# Mutations in a Minibinder Against a HEAT Repeat Protein

The binder covered the N-terminal surface of its target, a HEAT repeat domain-containing protein from Candidatus Micrarchaeota. There, a short loop runs into a helix with a largely hydrophobic exposed face. All structures and binding outcomes described here were computed from modeled complexes rather than measured.

Target sequence: MASPSNPILERLMLNAIKDPGELAEFAASHENPEVCKEALDKLMKMDLLEERKAALICSVVKKTSHEPVARHALGYCAVSTLPDNVKARMLRKALDEIKFESVRKEMEAWLKEHGY

Starting binder, 79 residues: MTLIDLLSEFMEVYAAGGPGAEKKLKKILKKIKKKLKKVDKGEDPEEVLSEEELEEYKEGVEELEEMLEKVIERNKAAQ

Co-folded model of the target and the binder:
Amino acid sequence: MASPSNPILERLMLNAIKDPGELAEFAASHENPEVCKEALDKLMKMDLLEERKAALICSVVKKTSHEPVARHALGYCAVSTLPDNVKARMLRKALDEIKFESVRKEMEAWLKEHGY
Amino acid sequence: MTLIDLLSEFMEVYAAGGPGAEKKLKKILKKIKKKLKKVDKGEDPEEVLSEEELEEYKEGVEELEEMLEKVIERNKAAQ
């Protein structure tokens, strides 16, 4: 579903979304990358299991059409409290679907550095 | 109740969806249009907006109409 593009409405829509899955979908598909980053920030503040947050963030990294959004989401994965082996599994599953070569290279570098 | 409050109410109902959302959205949109008309004419003593702000709200209302039309179409398809 297309989200509103009007500057007033897009932020009101962001504030109105309560479901974490819908919030992640909004972050992944909305046309304004700054609003997408705010949606990611909101998602990370929700009271959710860390594994659930990581899965939703990873879905945004794979789906987004904005490199800055992908980088923002990847940054949240890096600071996650999940074990490195869990993070590595999630990164590997996402590698072939990443749209941005610079993001894929960072993911590959992280995997190599940590022995994965 | 301010324009932002009414727009926020529309978005809350739109995001939640569910039975009766179409009817609620129609009622809220009517209130928004009535309020915007008063503010545009300078007849609302509590809410004064610049020309630029008014134009942005008018464009926003057009988009709300499009969003409501999509809700209406989805409800028809579900019948």

In the starting model, the binder's first helix laid L7, M11, Y14 and A15 along target L9, L12, M13 and A16, while binder E12 formed a salt bridge with target K18. From the binder's third helix, Y57, L64 and M67 met target I8, L9 and P4, respectively, and E56 and E63 made hydrogen bonds to the target's loop. Each mutant was built on, and compared with, the best design so far, termed the incumbent.

## 1. S8I+E56F

Relative to the starting design, S8I+E56F was predicted to be far worse. Binder S8, in the first helix, had only grazed target L12, whereas binder E56 had lain against target P7 and I8 and shared a backbone hydrogen bond with target N6. The mutant could not be placed reliably on the target, and neither mutation could be blamed alone. Both were discarded.

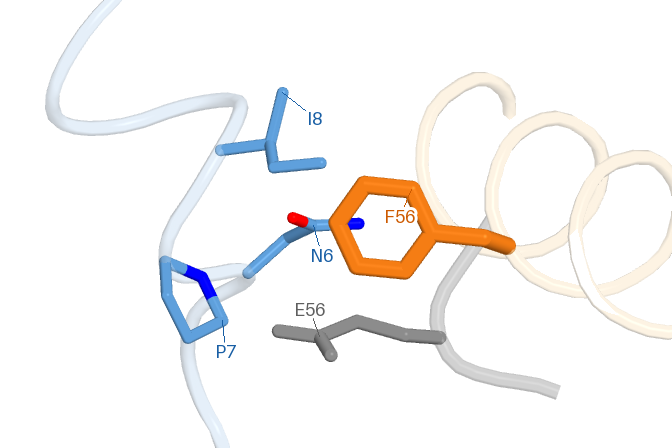
E56F beside target N6, P7 and I8, with the old side chain gray, the new one orange and target residues blue. In every panel, a dashed line is a polar contact in that particular model; a bond that most other predictions lack is treated as absent in the text.

## 2. G60A

Against the target, G60A made for a better predicted binder. Glycine at this third-helix position had scarcely reached target N6 and L9, but alanine packed against L9. Its methyl group probably filled a small gap and may also have steadied the helix. Elsewhere, binder I4 gained contact with target L12, and binder Y14 gained a hydrogen bond to the backbone of target A2. Binder M11 lost target L9, and binder E56 lost its bond to target N6 and its packing with P7. The mutant became the incumbent.

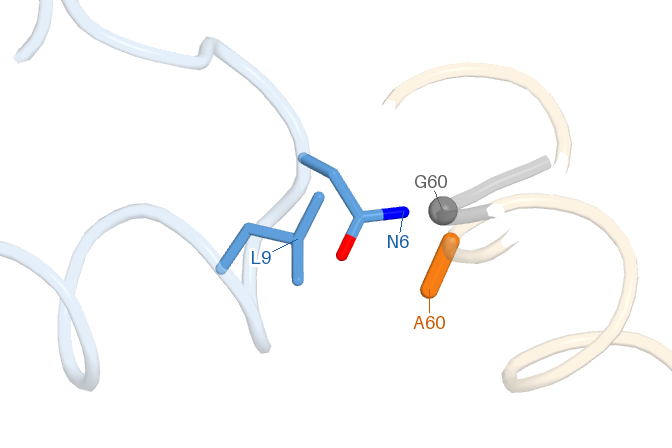
G60A beside target N6 and L9.

## 3. L64Y

In the predictions, L64Y seemed to hurt binding severely. The leucine had rested on target L9 from the third helix, and with tyrosine no dependable complex emerged. A larger, rigid ring with a polar hydroxyl may have fitted poorly beside this aliphatic patch. The incumbent stood.

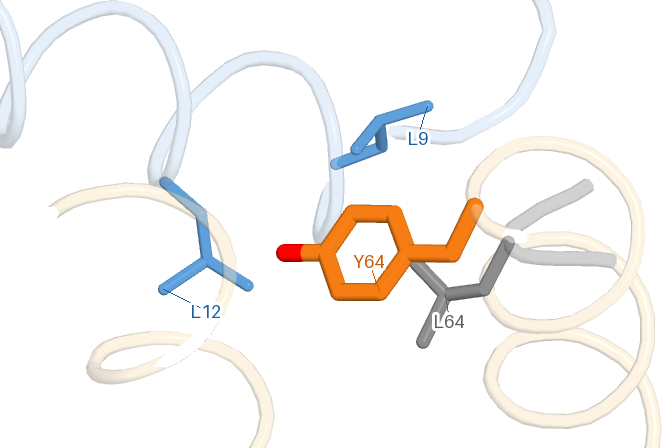
L64Y beside target L9 and L12.

## 4. Y14V

The Y14V mutant was expected to bind less avidly than the incumbent. From the first helix, tyrosine had packed against target M1 and M13 and hydrogen-bonded to the backbone of target A2. Valine retained only M13, presumably because it was too short to reach the target's N-terminus and had no hydroxyl to offer. Tyrosine was kept.

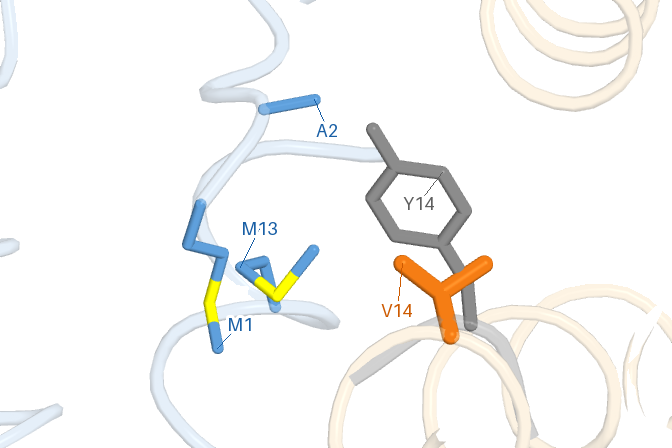
Y14V beside target M1, A2 and M13.

## 5. S8A+L64A

S8A+L64A was favorable for predicted binding. Binder A8 brushed target L12 as lightly as serine had, and binder A64 gave up most of leucine's contact with target L9. However, binder M11 regained target L9, binder A60 reached target I8, and binder E63 added packing with target S5, although binder Y14 lost target M13. Less bulk at position 64 may have let the helices settle closer, or alanine at position 8 may have stabilized its helix. The effects were not separated, and both mutations were carried forward.

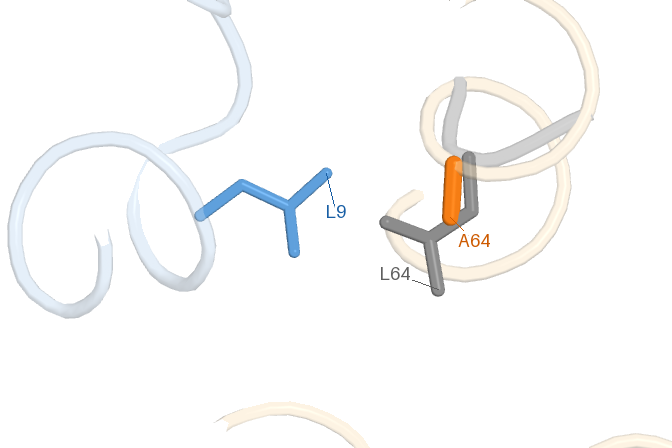
L64A beside target L9.

## 6. Y14G+Y57W

Compared with the incumbent, Y14G+Y57W was computed to be far worse. Binder Y14 had held target M1 and the backbone of A2, while binder Y57 had covered target I8. The mutant had no credible bound arrangement. Glycine removed a contacting side chain and tends to loosen helices, and tryptophan added bulk to the third helix, so either could have contributed. Neither was retained.

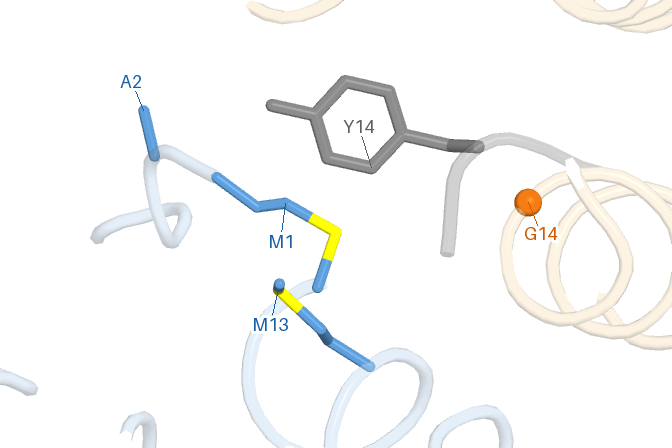
Y14G, with the mutant laid onto the earlier design's pose, beside target M1, A2 and M13.

## 7. L7T

L7T made for a worse binder in the model. Leucine, in the first helix, had lightly touched target I8, L9 and L12, while threonine packed against L12 alone. Binder Y14 recovered target M13, but binder A60 and E63 lost their packing with target I8 and S5. A smaller, polar residue may have supported the neighboring third helix less well. Leucine stayed.

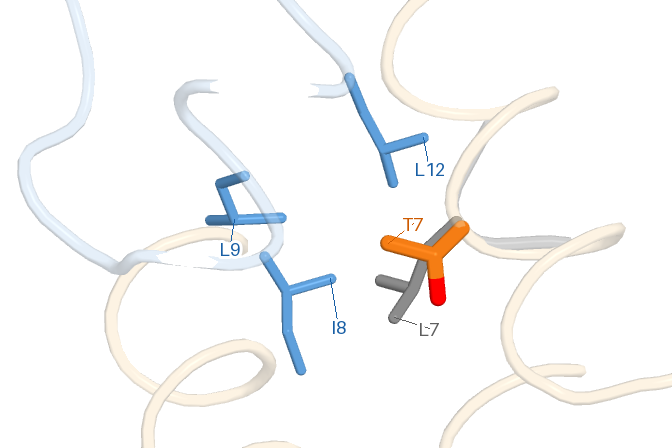
L7T beside target I8, L9 and L12.

## 8. A15V

A15V appeared to help modeled binding. Alanine at this first-helix position had met only target A16, whereas valine also engaged target M1, M13 and I17, and binder Y14 regained target M13. The branched hydrophobic side chain probably filled space where the end of the target helix approached the N-terminus. The mutant became the incumbent.

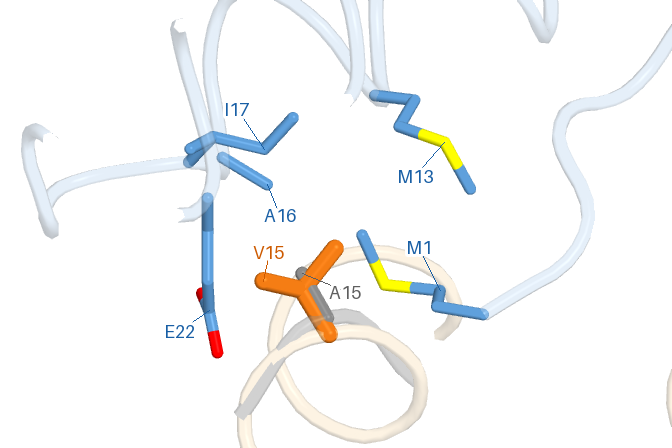
A15V beside target M1, M13, A16, I17 and E22.

## 9. Y57I

The Y57I mutant was predicted to bind about as well as the incumbent. Isoleucine only skimmed target I8, which tyrosine had covered, and binder I4 shifted from target L12 to target I8. That shift may have compensated, and the aromatic ring seemed dispensable at this third-helix position. The mutation was not adopted.

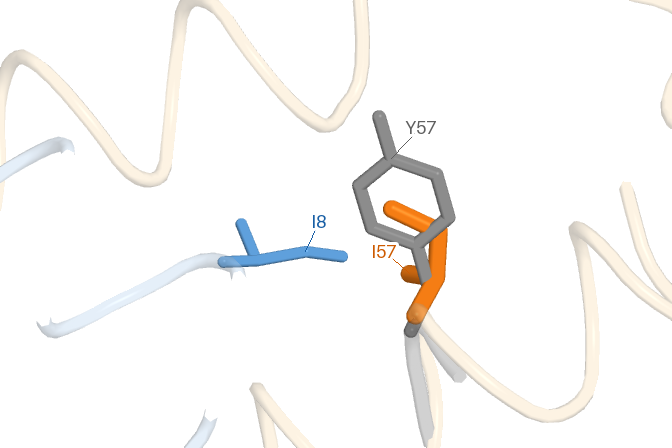
Y57I beside target I8.

## 10. E59H

E59H was neutral for computed binding. Both glutamate and histidine made only glancing contact with target N6 from the third helix, suggesting that the negative charge contributed little at this edge of the interface. The incumbent was unchanged.

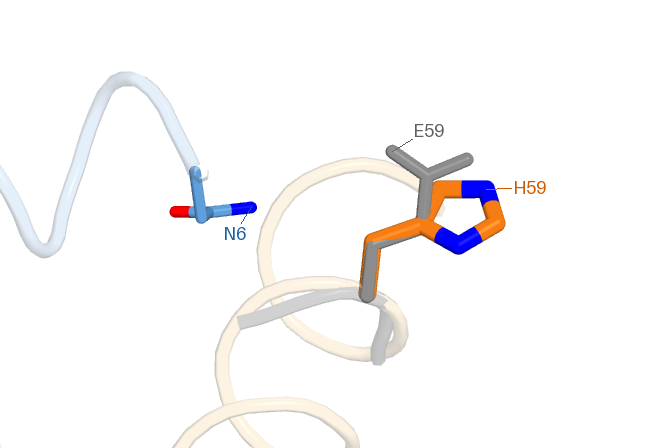
E59H beside target N6.

## 11. M11Y

Set against the incumbent, M11Y was predicted to be far worse. Methionine had extended from the first helix into the center of the site, among target L9, L12, M13 and A16. With tyrosine, the binder's placement became uncertain. A flexible, nonpolar chain could probably follow this surface in a way that a rigid ring with a hydroxyl could not. Methionine was retained.

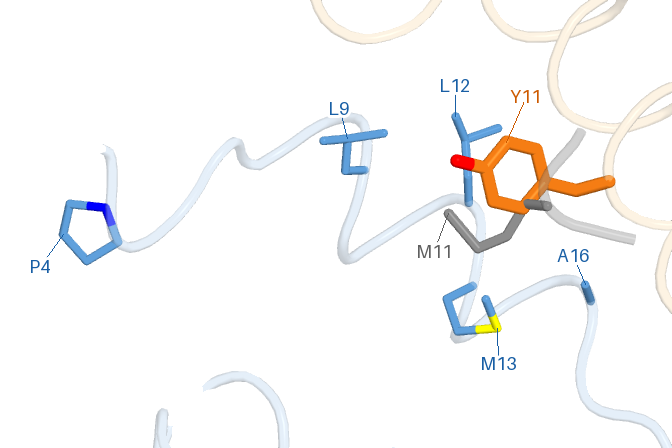
M11Y beside target P4, L9, L12, M13 and A16.

## 12. L7V+A64F

Against the target, L7V+A64F made for a far worse predicted binder. Binder L7 had grazed target I8, L9 and L12, and binder A64 had grazed target L9; the mutant yielded no trustworthy complex. The resemblance to L64Y suggested that an aromatic ring crowded position 64, although shortening L7 may have added to the damage. Both mutations were dropped.

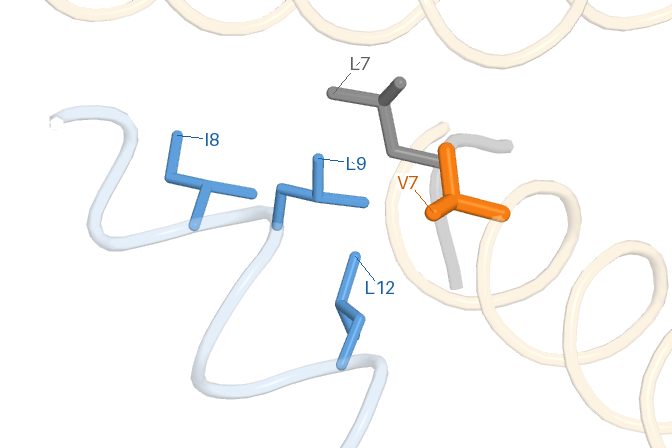
L7V beside target I8, L9 and L12.

## 13. E63K

E63K seemed to weaken predicted binding greatly. From the third helix, glutamate had hydrogen-bonded to the backbone of target S5 and N6 and packed against target P4, S5 and L9. Lysine lost those bonds and merely brushed target S5, N6 and L9. Binder Y14, V15 and M67 also lost target M1, M13 and P4, respectively. A carboxylate can accept hydrogen bonds from exposed backbone amides near the start of a helix, which lysine cannot, so the mutation probably removed an anchor for the wider interface. Glutamate stayed.

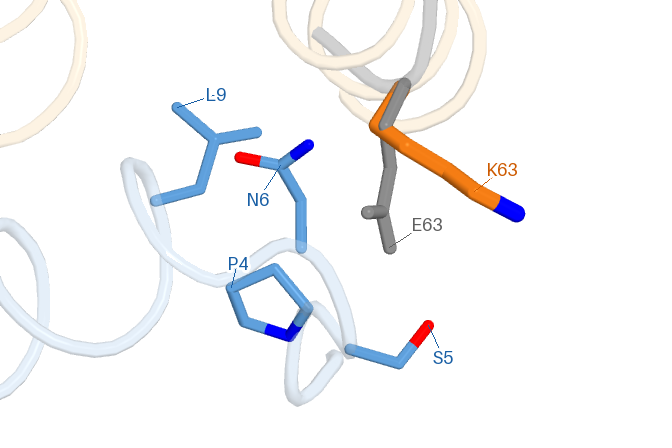
E63K beside target P4, S5, N6 and L9.

## 14. A8V

The A8V mutant was expected to bind roughly as well as the incumbent. Valine turned a marginal touch on target L12 into packing, but binder E12, a turn further along the first helix, lost target A16. The gain and loss may have canceled, and alanine was kept.

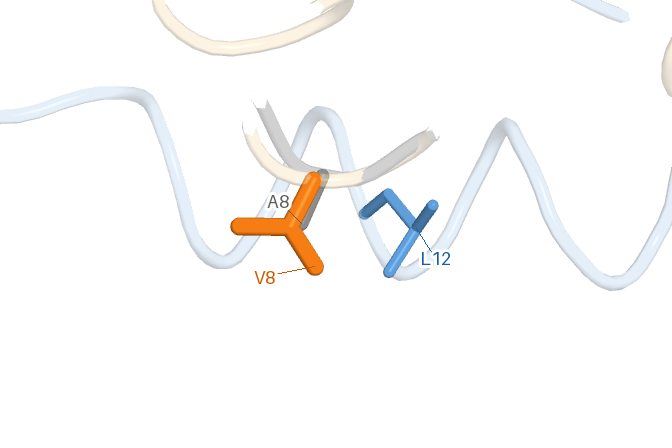
A8V beside target L12.

## 15. E12S+E56F

E12S+E56F was unfavorable for modeled binding. Binder S12 hardly reached target A16, where glutamate had packed, and binder F56 remained as peripheral to target N6 and I8 as its predecessor. Lost packing, a poorly buried ring or the removal of negative charge could each have mattered. E56F had now appeared in two poorer mutants, but never alone. The incumbent stood.

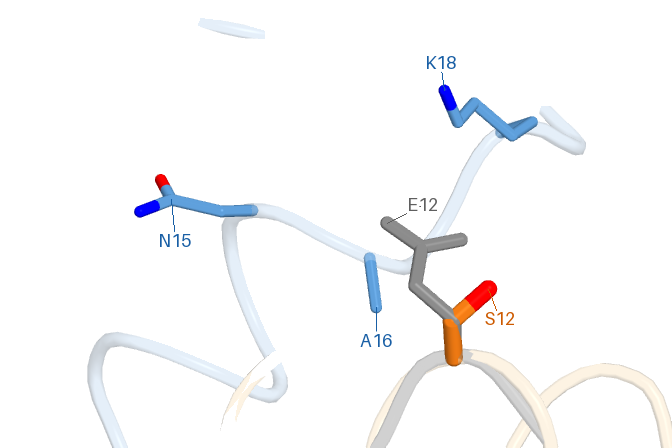
E12S beside target N15, A16 and K18.

## 16. E59D

E59D was computed to be about equivalent to the incumbent. Aspartate preserved the charge on a shorter chain and, like glutamate, just grazed target N6. Together with E59H, this suggested a tolerant position. The mutation was not carried forward.

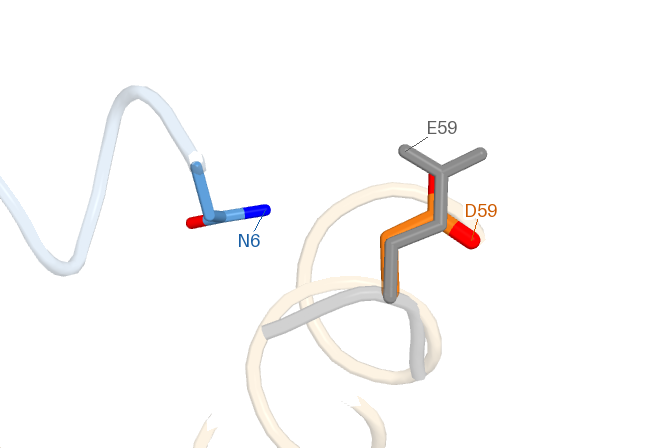
E59D beside target N6.

## 17. E12D+A64K

E12D+A64K made for a far worse binder in the predictions. Binder E12 had leaned on target A16, and binder A64 had sat at the fringe of target L9. No reliable complex was obtained for the mutant. A long, charged lysine beside a hydrophobic surface was a plausible cause, but aspartate, shorter and less suited to helices than glutamate, may have shared responsibility. Neither was kept.

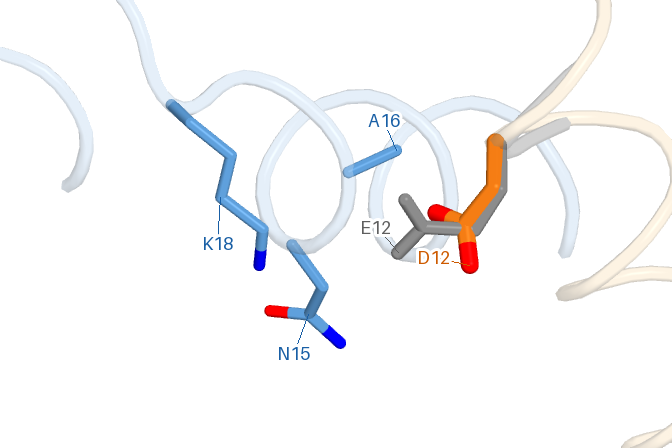
E12D, with the mutant laid onto the earlier design's pose, beside target N15, A16 and K18.

## The resulting design and the target's preferences

The best design carried S8A+A15V+G60A+L64A. It was predicted to bind far better than the starting design, and its interface was modeled with confidence.

Final binder: MTLIDLLAEFMEVYVAGGPGAEKKLKKILKKIKKKLKKVDKGEDPEEVLSEEELEEYKEAVEEAEEMLEKVIERNKAAQ

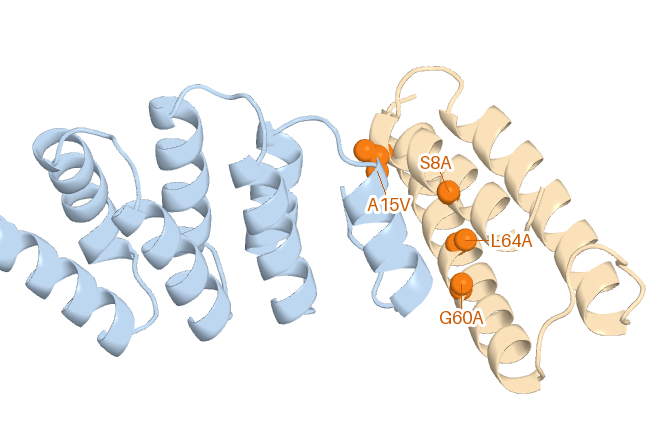
The whole final complex, with the target pale blue, the binder pale orange and the side chains that differ from the start as orange spheres.

The predictions favored close hydrophobic packing along the target helix, joined to hydrogen bonds with the backbone of the preceding loop. On the binder's first helix, this meant a flexible methionine at position 11 over target L9, L12, M13 and A16, a tyrosine at 14 reaching target M1 and A2, and a valine at 15 extending to target I17, with leucine preferred at 7. On the third helix, it meant glutamate at 63 for the backbone of target S5 and N6, and alanine at 60 against target I8 and L9. Alanine also suited binder position 64, although its benefit was seen only alongside S8A. Binder positions 8, 57 and 59 tolerated the single mutations tried.

The predictions disfavored tyrosine at binder position 11, lysine at 63, and shorter side chains at 7 and 14. Aromatic or long, charged residues at 64 also fared badly, with only tyrosine tested alone. On the weaker evidence of paired mutations, the predictions likewise argued against shortening binder E12 or placing phenylalanine at 56.